# Mutating an antibody Fv against bacterial thioredoxin

Target, bacterial thioredoxin: MSDAIVHTSDASFEQDVLTADGPVLVDFWAAWCGPCKMIAPVLDELAQEYEGKIKICKMDVDANKETPAKFNIRGIPTLIIFKNGSAEGTKVGALSKAQLKEFIDANV

Starting Fv: VH: QVQLVQSGAEVKKPGASVKVSCKASGYTKTIKAIHWVRQAPGQGLEWMGNIYRSGVFINYAEKFKNRVTMTRDTSISTAYMELSRLRSDDTAVYYCARTATKNVLDYWGQGTLVTVSS VL: DIVMTQSPLSLPVTPGEPASISCRSSQNLVDRNGNNRLEWYLQKPGQSPQLLIYKASNRASGVPDRFSGSGSGTDFTLKISRVEAEDVGVYYCFQNFQGRRTFGQGTKVEIK

Predicted structure:
């Protein structure tokens, strides 16, 4: 489990994501979500590989109801890249490592 | 250099609404949020709320949450603050200010005087 | 909401002498990254407010080095090493820690 991944919440989302100095990838997930579990170790790897280039956060949508509703999260996993207080890219569903790298590279 | 230019002074009757605009120019894509701050005559600064560039993440001060609406028009780099059901104690100068990389209120508008009188 | 309490509320000063303003928050302002989310603003007569200090101790661009901020957690201080005539105005502390931000009451600095 990577120490580089930030577990954000409704209370901390503004600090963790919206005010961050650079781009942030947020993984909206839940413990019951099989596809979410499949990408979790890939996100751990990417957090190490992309250190200094993109920050990776995770939000448990069962524990946090306000932020997912604001961003209209309708399925999980949902991955959103934020830059300068704005959602800049969105992917829904499990992605391969190659697809995740492509998504990150297109939005950093 | 970023500039924030606000709409002109307004005179309103109690019960009316006012909508103040704040137009940003310069490096506007670096703006993360627009904040609204008011100052009644002879009084201190009072934070009212902020709105992020996404337009969907908004914080309102508890005092104003039922009467204030903050919006943005993304096409013209303009933020709006609308205060409804105006009372005489809403008479104040209303400022907008922005945050960017440092997340501080480093650029402020010139202020908009709103006078509420019968 | 976090309450910000300034002391004194009125501070008459003699030019050339030091000035010190205290700000206390009702909650700890240290964020997850170890930063104190405390700022100082000056409003000169007839002007919009301007940023002086951010993260408790960092001077904003163009702010003279006679201004310094210190403190951590709940107790913060703004110091002016030698007050000049242009420094008159009302000084506000401001917490940028919670989603609902708050200002202190202000400290009016004036030449006596």
């Amino acid at each position: 489990m990577s120490d580089a991944i930030v577990h954000t919440s409704d209370a901390s989302f503004e600090q963790d994501v919206l005010t961050a100095d650079g781009p942030v990838l947020v993984d909206f997930w839940a413990a019951w979500c099989g596809p979410c579990k499949m990408i979790a170790p890939v996100l751990d790897e990417l957090a190490q590989e992309y250190e200094g280039k993109i920050k990776i956060c995770k939000m448990d949508v069962d524990a946090n109801k306000e932020t997912p509703a604001k961003f209209n999260i309708r399925g999980i996993p949902t991955l959103i890249i934020f830059k300068n207080g704005s959602a800049e890219g969105t992917k829904v569903g499990a992605l391969s490592k190659a697809q995740l790298k492509e998504f990150i590279d297109a939005n950093v | 250099q970023v500039q924030l230019v606000q709409s002109g002074a307004e005179v309103k009757k109690p019960g009316a609404s006012v909508k103040v605009s704040c137009k940003a120019s310069g490096y506007t894509k670096t703006i993360k949020a627009i904040h609204w701050v008011r100052q009644a005559p002879g009084q201190g600064l009072e934070w009212m709320g902020n709105i992020y560039r996404s337009g969907v993440f908004i914080n309102y001060a508890e005092k104003f949450k039922n009467r204030v609406t903050m919006t943005r028009d993304t096409s013209i780099s303009t933020a709006y603050m609308e205060l409804s059901r105006l009372r005489s104690d809403d008479t104040a100068v209303y400022y907008c200010a922005r945050t960017a990389t440092k997340n501080v209120l480093d650029y402020w508008g010139q202020g908009t005087l709103v006078t509420v009188s019968s | 909401d976090i309450v910000m309490t300034q002391s004194p509320l009125s501070l008459p000063v003699t030019p050339g002498e030091p000035a010190s303003i205290s700000c206390r928050s009702s909650q700890n302002l240290v964020d997850r990254n170890g930063n104190n989310r405390l700022e100082w603003y000056l409003q000169k007569p007839g002007q919009s407010p301007q940023l002086l200090i951010y993260k408790a101790s960092n001077r904003a661009s163009g702010v003279p080095d006679r201004f310094s901020g210190s403190g951590s957690g709940t107790d913060f201080t703004l110091k002016i090493s030698r007050v000049e005539a242009e420094d008159v105005g009302v000084y506000y502390c401001f917490q940028n820690f919670q989603g609902r931000r708050t200002f202190g009451q202000g400290t009016k600095v004036e030449i006596k």

The site comprised a helical stretch from F13 to T19 with its flanking loops, a second helical patch at T67, K70 and F71, and the strand and turn from K83 to E88. In the starting model, VH reached across these elements, while VL met the region from S12 to D16.

Numbering runs sequentially along each chain. Antibody residues carry a VH or VL label, and unlabelled residues belong to the target. All structures and all effects on binding were computed predictions, and none was measured.

## Round 1: VH R53H/VL R32G

Against the starting design, the VH R53H/VL R32G variant lost heavily on predicted affinity. VH R53, in CDR-H2, had hydrogen-bonded to the K83 and N84 backbone and formed a salt bridge with E88, whereas histidine only grazed S86. VL R32, in CDR-L1, had bonded to S12 and paired with D16, both impossible for a glycine lacking a side chain. Two charge pairs vanished together, so the cost could not be divided between them.

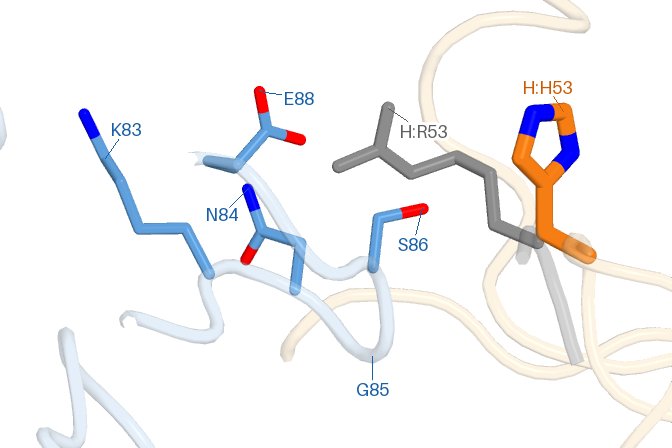
VH R53H beside target K83 to S86 and E88, with the old side chain gray, the new one orange and target residues blue. Only one of the repeated predictions is pictured each time, with dashes for its possible hydrogen bonds; the description keeps to bonds found in a majority of the models.

## Round 2: VH N103K

In this binder, VH N103K was predicted to reduce binding sharply. The CDR-H3 asparagine had rested against T19 and hydrogen-bonded to its backbone. Lysine may have been too long for that spot, but the variant gave no reliable complex in which to check.

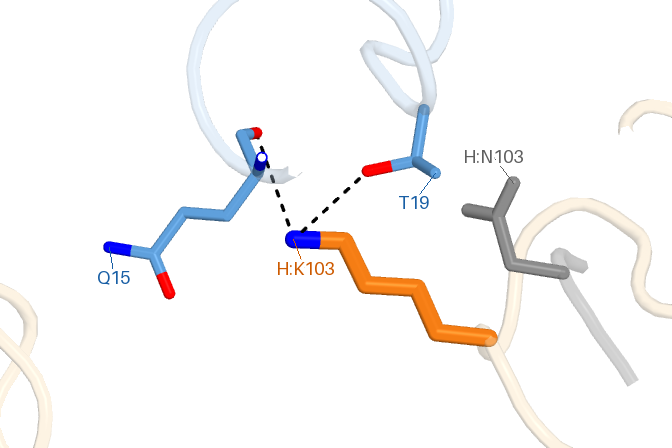
VH N103K with target Q15 and T19.

## Round 3: VH S54D/VL R37N

The VH S54D/VL R37N variant was expected to bind more strongly than the starting design, and became the current lead. In CDR-H2, VH D54 kept the serine's backbone bond with G85 and added contact with S86. VL position 37, in CDR-L1, was marginal with either residue. Elsewhere, VH V56 reached K70 and VL Q98 bonded to the A11 backbone, while VH N103 and VL F97 lost their bonds to T19 and Q15. A closer fit along the strand may have helped, though neither mutation was tested alone.

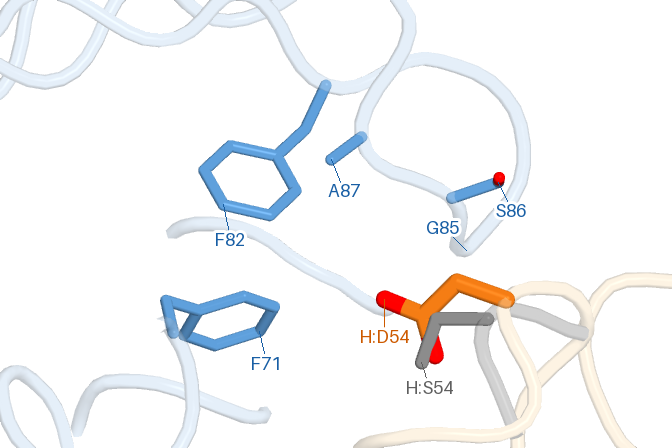
VH S54D with target F71, F82, G85, S86 and A87.

## Round 4: VH F57Y/VL Q98N

The modelled interaction was essentially unaffected by VH F57Y/VL Q98N, and the lead stayed. Tyrosine kept the CDR-H2 phenylalanine's contacts with F13, E14, L18 and K70 and added F71. In CDR-L3, the shorter VL N98 still bonded to the A11 backbone but swapped S12 for Q15. VH D54 lost its G85 bond and VH K32 its packing against T19, so small gains and losses may have cancelled.

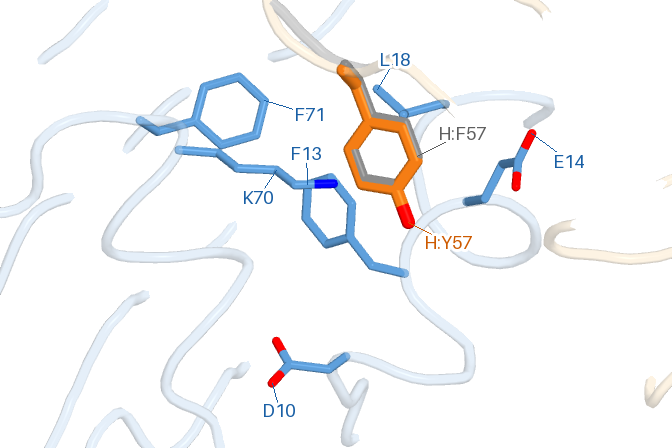
VH F57Y with target D10, F13, E14, L18, K70 and F71.

## Round 5: VH R53T

Against the current lead, the VH R53T variant lost on predicted affinity. Threonine retained the N84 backbone bond and S86 contact, but gave up the bonds to K83 and G85 and the E88 salt bridge. Neighbouring VH D54 also let go of G85. This single mutation suggested that arginine's reach and charge both suited the strand.

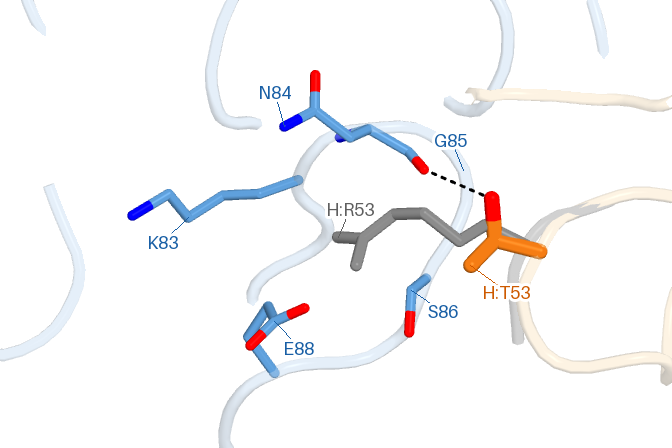
VH R53T with target K83 to S86 and E88.

## Round 6: VH K32T/Y52I/R53Y

VH K32T/Y52I/R53Y greatly reduced predicted binding. In CDR-H1, VH K32 had donated hydrogen bonds to the T19 and A20 backbone. In CDR-H2, VH Y52 had bonded to E14 and lain against L18 and T19, while VH R53 held the strand. No dependable pose emerged, plausibly because three polar anchors were replaced at once.

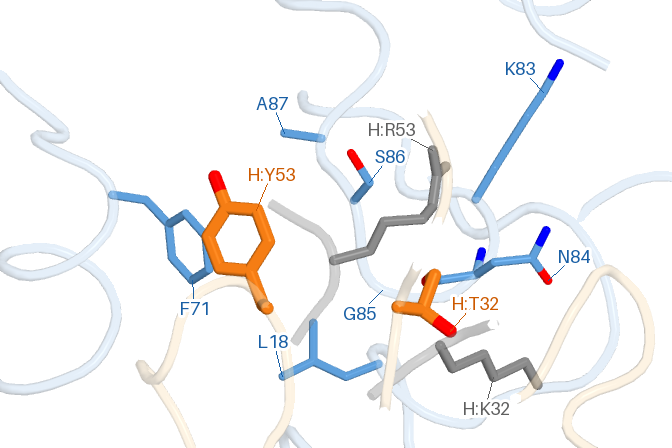
VH R53Y and VH K32T with target L18, F71 and K83 to A87.

## Round 7: VH F57W

The VH F57W variant was expected to bind more strongly than the current lead, and replaced it. Tryptophan kept F13, E14, L18 and K70 and extended to T67 and F71. VL Q98 gained contacts with E14 and Q15, although VH D54 lost its G85 bond. The larger ring probably filled the largely nonpolar space between the helices better. Tyrosine had also reached F71, but not T67.

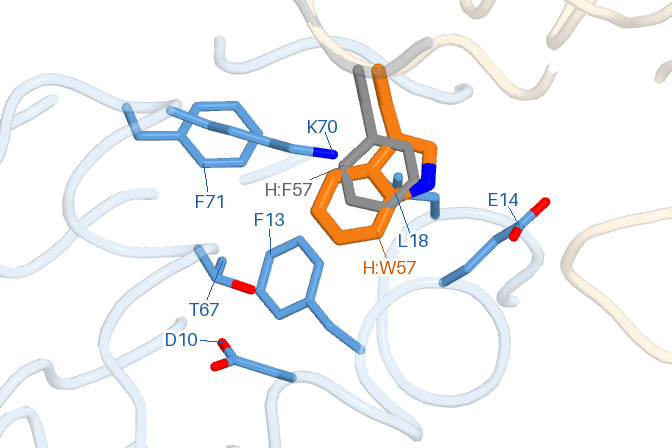
VH F57W with target D10, F13, E14, L18, T67, K70 and F71.

## Round 8: VL R32K

The modelled interaction suffered badly with VL R32K. Lysine preserved the D16 salt bridge but lost arginine's hydrogen bond to S12 and contact with V6. VL Q98 lost its A11 bond, and both it and VH W57 lost packing against E14, though VH N50 gained a bond there. Positive charge alone was apparently insufficient: arginine's broad guanidinium group can serve several partners at once.

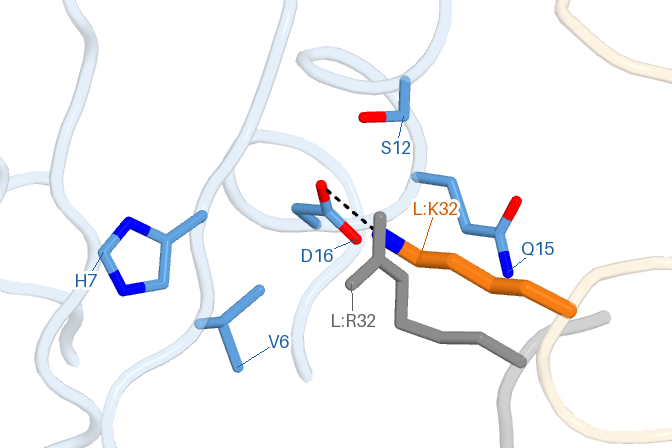
VL R32K with target V6, H7, S12, Q15 and D16.

## Round 9: VH Y52L/VL G99D

Against the current lead, VH Y52L/VL G99D lost heavily on predicted affinity. Leucine still met E14 and L18, but lacked tyrosine's hydrogen bond to E14 and its contact with T19. In CDR-L3, VL G99 had bonded to E14 through its backbone. Aspartate made many contacts from A11 to Q15 but brought a negative charge close to E14. The pose shifted, and VH K32 lost its hold on T19 and A20. The extra contacts presumably could not offset repulsion and lost anchors.

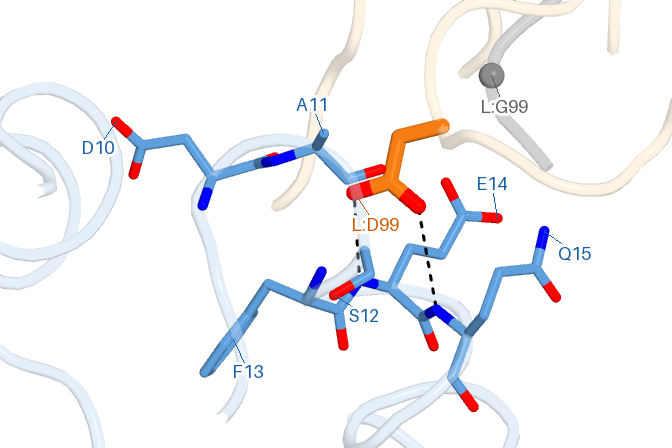
VL G99D with target D10 to Q15.

## Round 10: VH T30R/VL R101W

In this binder, VH T30R/VL R101W was predicted to reduce binding. VH T30, in CDR-H1, had only brushed N84, and arginine found no stable partner. In CDR-L3, tryptophan replaced the salt bridge between VL R101 and E14 with simple packing. VH W57 gained a bond to E14, but VL Q98 lost contacts with A11, E14 and Q15. The missing charge pair seemed the likelier cause.

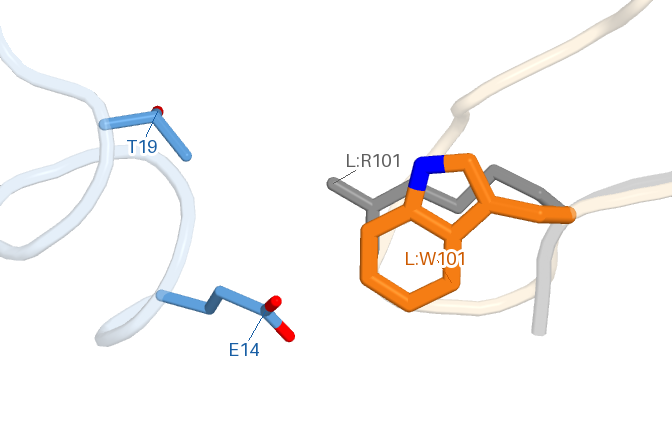
VL R101W with target E14 and T19.

## Round 11: VH T30N

The VH T30N variant was expected to bind on par with the current lead, which was retained. Asparagine, like threonine, merely skimmed N84. Exchanging small polar residues at the rim apparently mattered little.

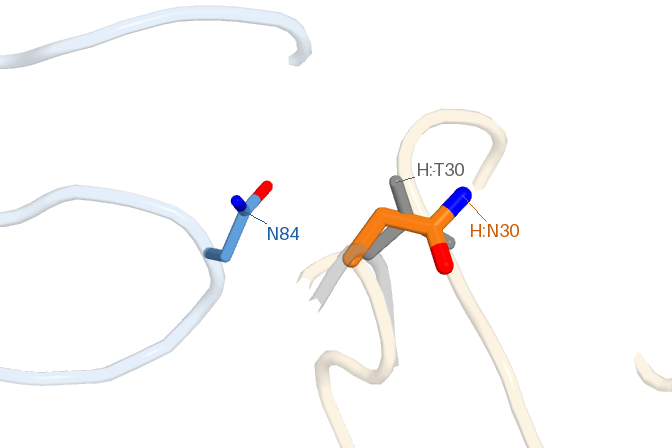
VH T30N with target N84.

## Round 12: VH T30L/VH R53L/VL F97L

The modelled interaction suffered severely with VH T30L/VH R53L/VL F97L, and the Fv adopted a different pose. Neither VH leucine held a lasting contact, whereas VH R53 had engaged G85 and S86. In CDR-L3, VL F97 had lain against Q15, but its replacement only grazed the distant N84. Losing the strand anchor may have contributed, though the rearrangement obscured individual effects.

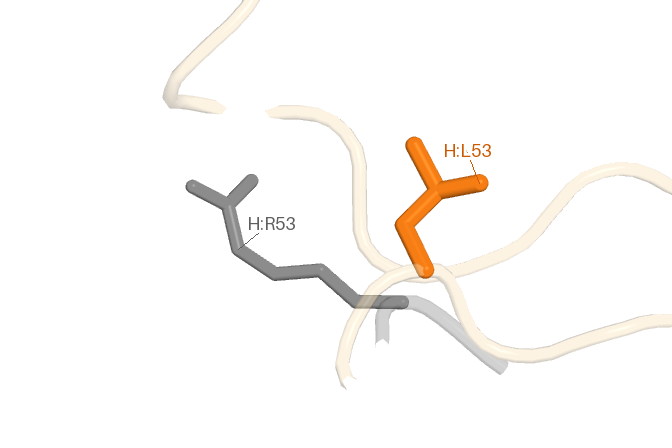
VH R53L, with the earlier binder laid onto the new pose and no target residue near enough to draw.

## Round 13: VH Y52W/VL G99D

Against the current lead, VH Y52W/VL G99D lost by a wide margin on predicted affinity. Both original residues had hydrogen-bonded to E14, and the variant produced no trustworthy pose. Tryptophan lacks tyrosine's hydroxyl, and aspartate could again have repelled E14, but neither explanation could be checked.

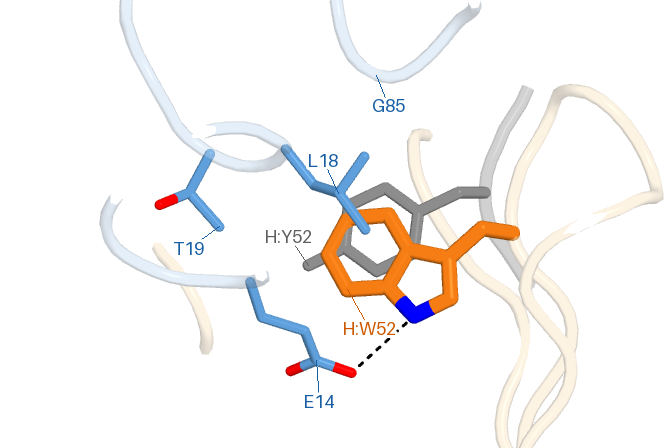
VH Y52W with target E14, L18, T19 and G85.

## Round 14: VH T99D/VH V104A/VL N37R

VH T99D/VH V104A/VL N37R boosted predicted binding, and the variant became the current lead. Neither CDR-H3 position made steady target contact before or after, and the restored VL R37 only brushed T19. Elsewhere, VH K32 gained a salt bridge with D21, VH N103 traded packing against T19 for a bond to its backbone, and VL R32 settled against S12. VL D31 and VL Q98 each lost a contact with Q15. Direct contacts at the mutated positions did not explain the gain, which may have come from repositioned loops.

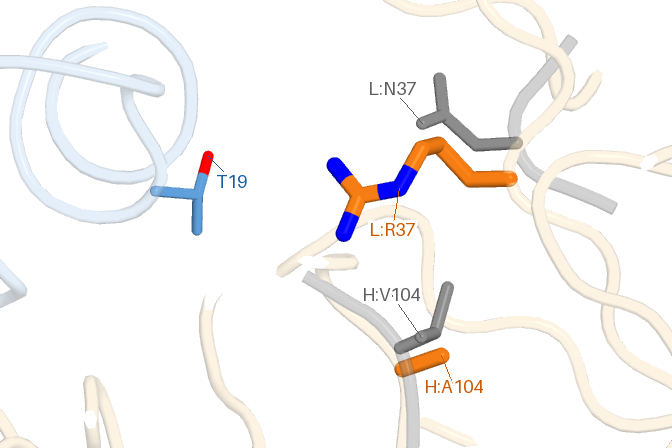
VL N37R and VH V104A with target T19.

## Round 15: VH N103T/VL G99Q

The VH N103T/VL G99Q variant was expected to bind more weakly than the current lead. Threonine lost the asparagine's bond to the T19 backbone, and glutamine exchanged the glycine's bond to E14 for glancing contacts with D10, A11 and E14. VH K32 also lost its A20 bond and D21 salt bridge. New contacts, including VH T101 with N84 and VH K102 with D21, apparently did not compensate.

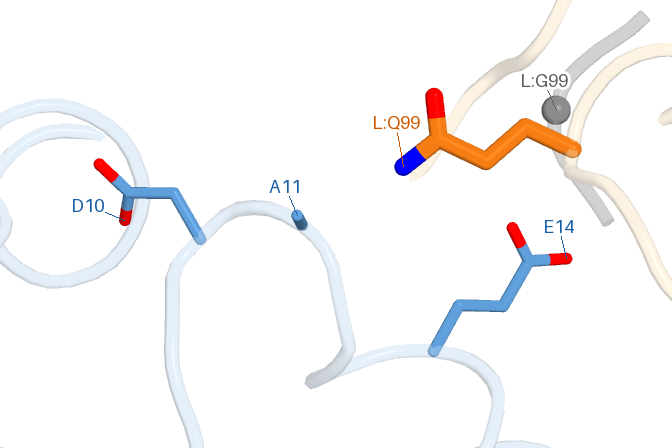
VL G99Q with target D10, A11 and E14.

## Round 16: VH Y52H

The modelled interaction suffered greatly with VH Y52H. Histidine kept the E14 hydrogen bond and L18 contact but, like leucine earlier, missed T19. VH R53 lost its bonds to K83 and N84, and VH K29 its bond to N84. Bonding to E14 was therefore not enough, and tyrosine's full ring may also have helped seat the neighbouring residues.

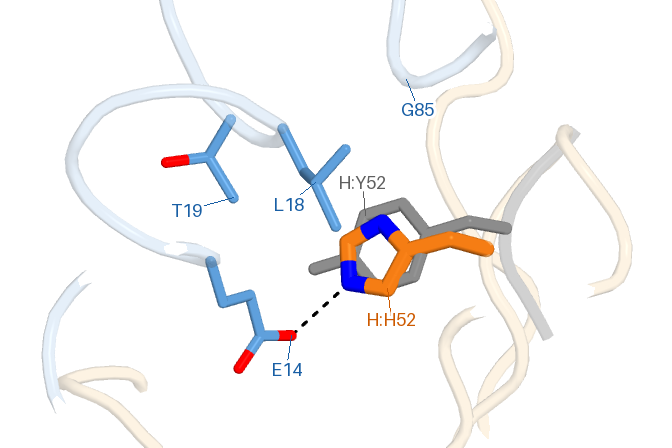
VH Y52H with target E14, L18, T19 and G85.

## Round 17: VL R32A/R101W

Against the current lead, VL R32A/R101W lost heavily on predicted affinity. Alanine kept none of the contacts VL R32 had made with S12, Q15 and D16, and tryptophan scarcely reached E14. Bonds to A11, N84 and G85 disappeared elsewhere. Removing both VL salt bridges probably left this acidic patch poorly matched.

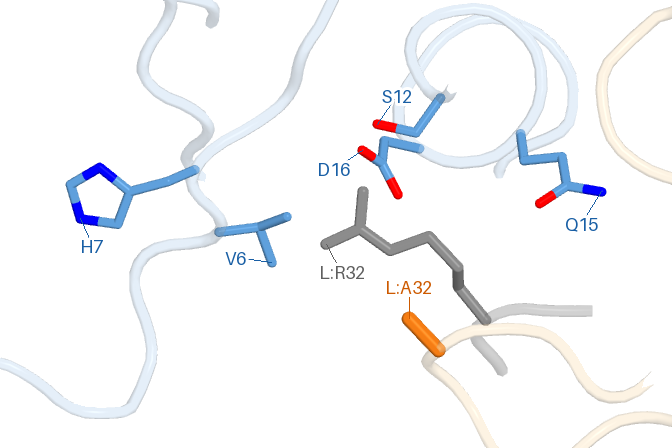
VL R32A with target V6, H7, S12, Q15 and D16.

## Round 18: VH K32H/VL R32V/VL R101V

In this binder, VH K32H/VL R32V/VL R101V was predicted to reduce binding sharply. The original residues had paired with D21, D16 and E14, respectively. Valine is uncharged and histidine mostly so, which may explain why no credible complex was obtained.

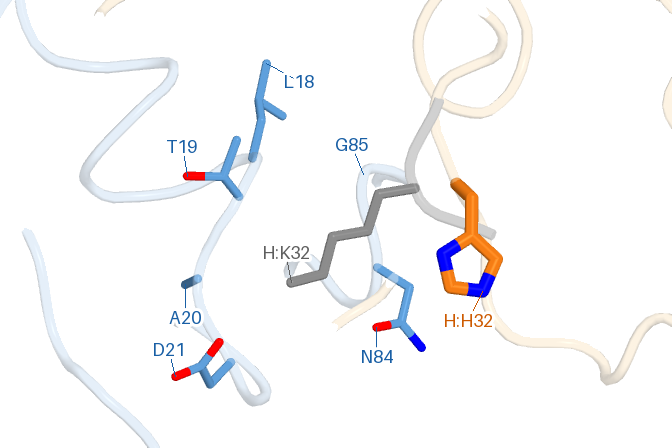
VH K32H, with the variant laid onto the earlier design's pose, beside target L18 to D21, N84 and G85.

## The final design

The best design came from round 14: VH: QVQLVQSGAEVKKPGASVKVSCKASGYTKTIKAIHWVRQAPGQGLEWMGNIYRDGVWINYAEKFKNRVTMTRDTSISTAYMELSRLRSDDTAVYYCARDATKNALDYWGQGTLVTVSS VL: DIVMTQSPLSLPVTPGEPASISCRSSQNLVDRNGNNRLEWYLQKPGQSPQLLIYKASNRASGVPDRFSGSGSGTDFTLKISRVEAEDVGVYYCFQNFQGRRTFGQGTKVEIK

It carried VH S54D/F57W/T99D/V104A, with VL back at its starting sequence. Its interface was modelled with confidence, and its predicted binding was far stronger than at the start.

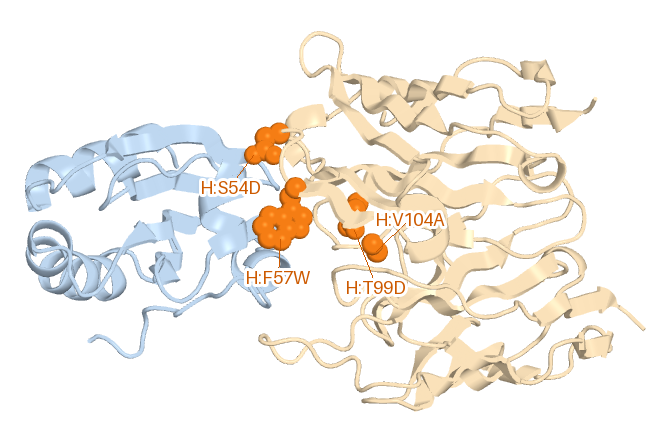
The final complex, with the target pale blue, the binder pale orange and side chains that differ from the start as orange spheres.

## What this target wants

The predictions favored long, basic side chains facing the target's acids: VL R32 at D16, VL R101 at E14, VH K32 at D21 and VH R53 at E88. Single mutations supported both VL R32, where even lysine fell short, and VH R53. The other two were changed only in combinations.

Aromatic residues carried the centre. The predictions favored tryptophan at VH 57, between the helices, and tyrosine at VH 52, spanning E14, L18 and T19. They also favored asparagine at VH 103 for the T19 backbone and, less conclusively, aspartate at VH 54 beside the strand and glycine at VL 99. VH 30 tolerated a small polar exchange.

The predictions argued against stripping the basic anchors, shrinking VH Y52, putting lysine at VH 103 or placing an acid beside E14. Additional contacts generally did not make up for disturbing these anchors.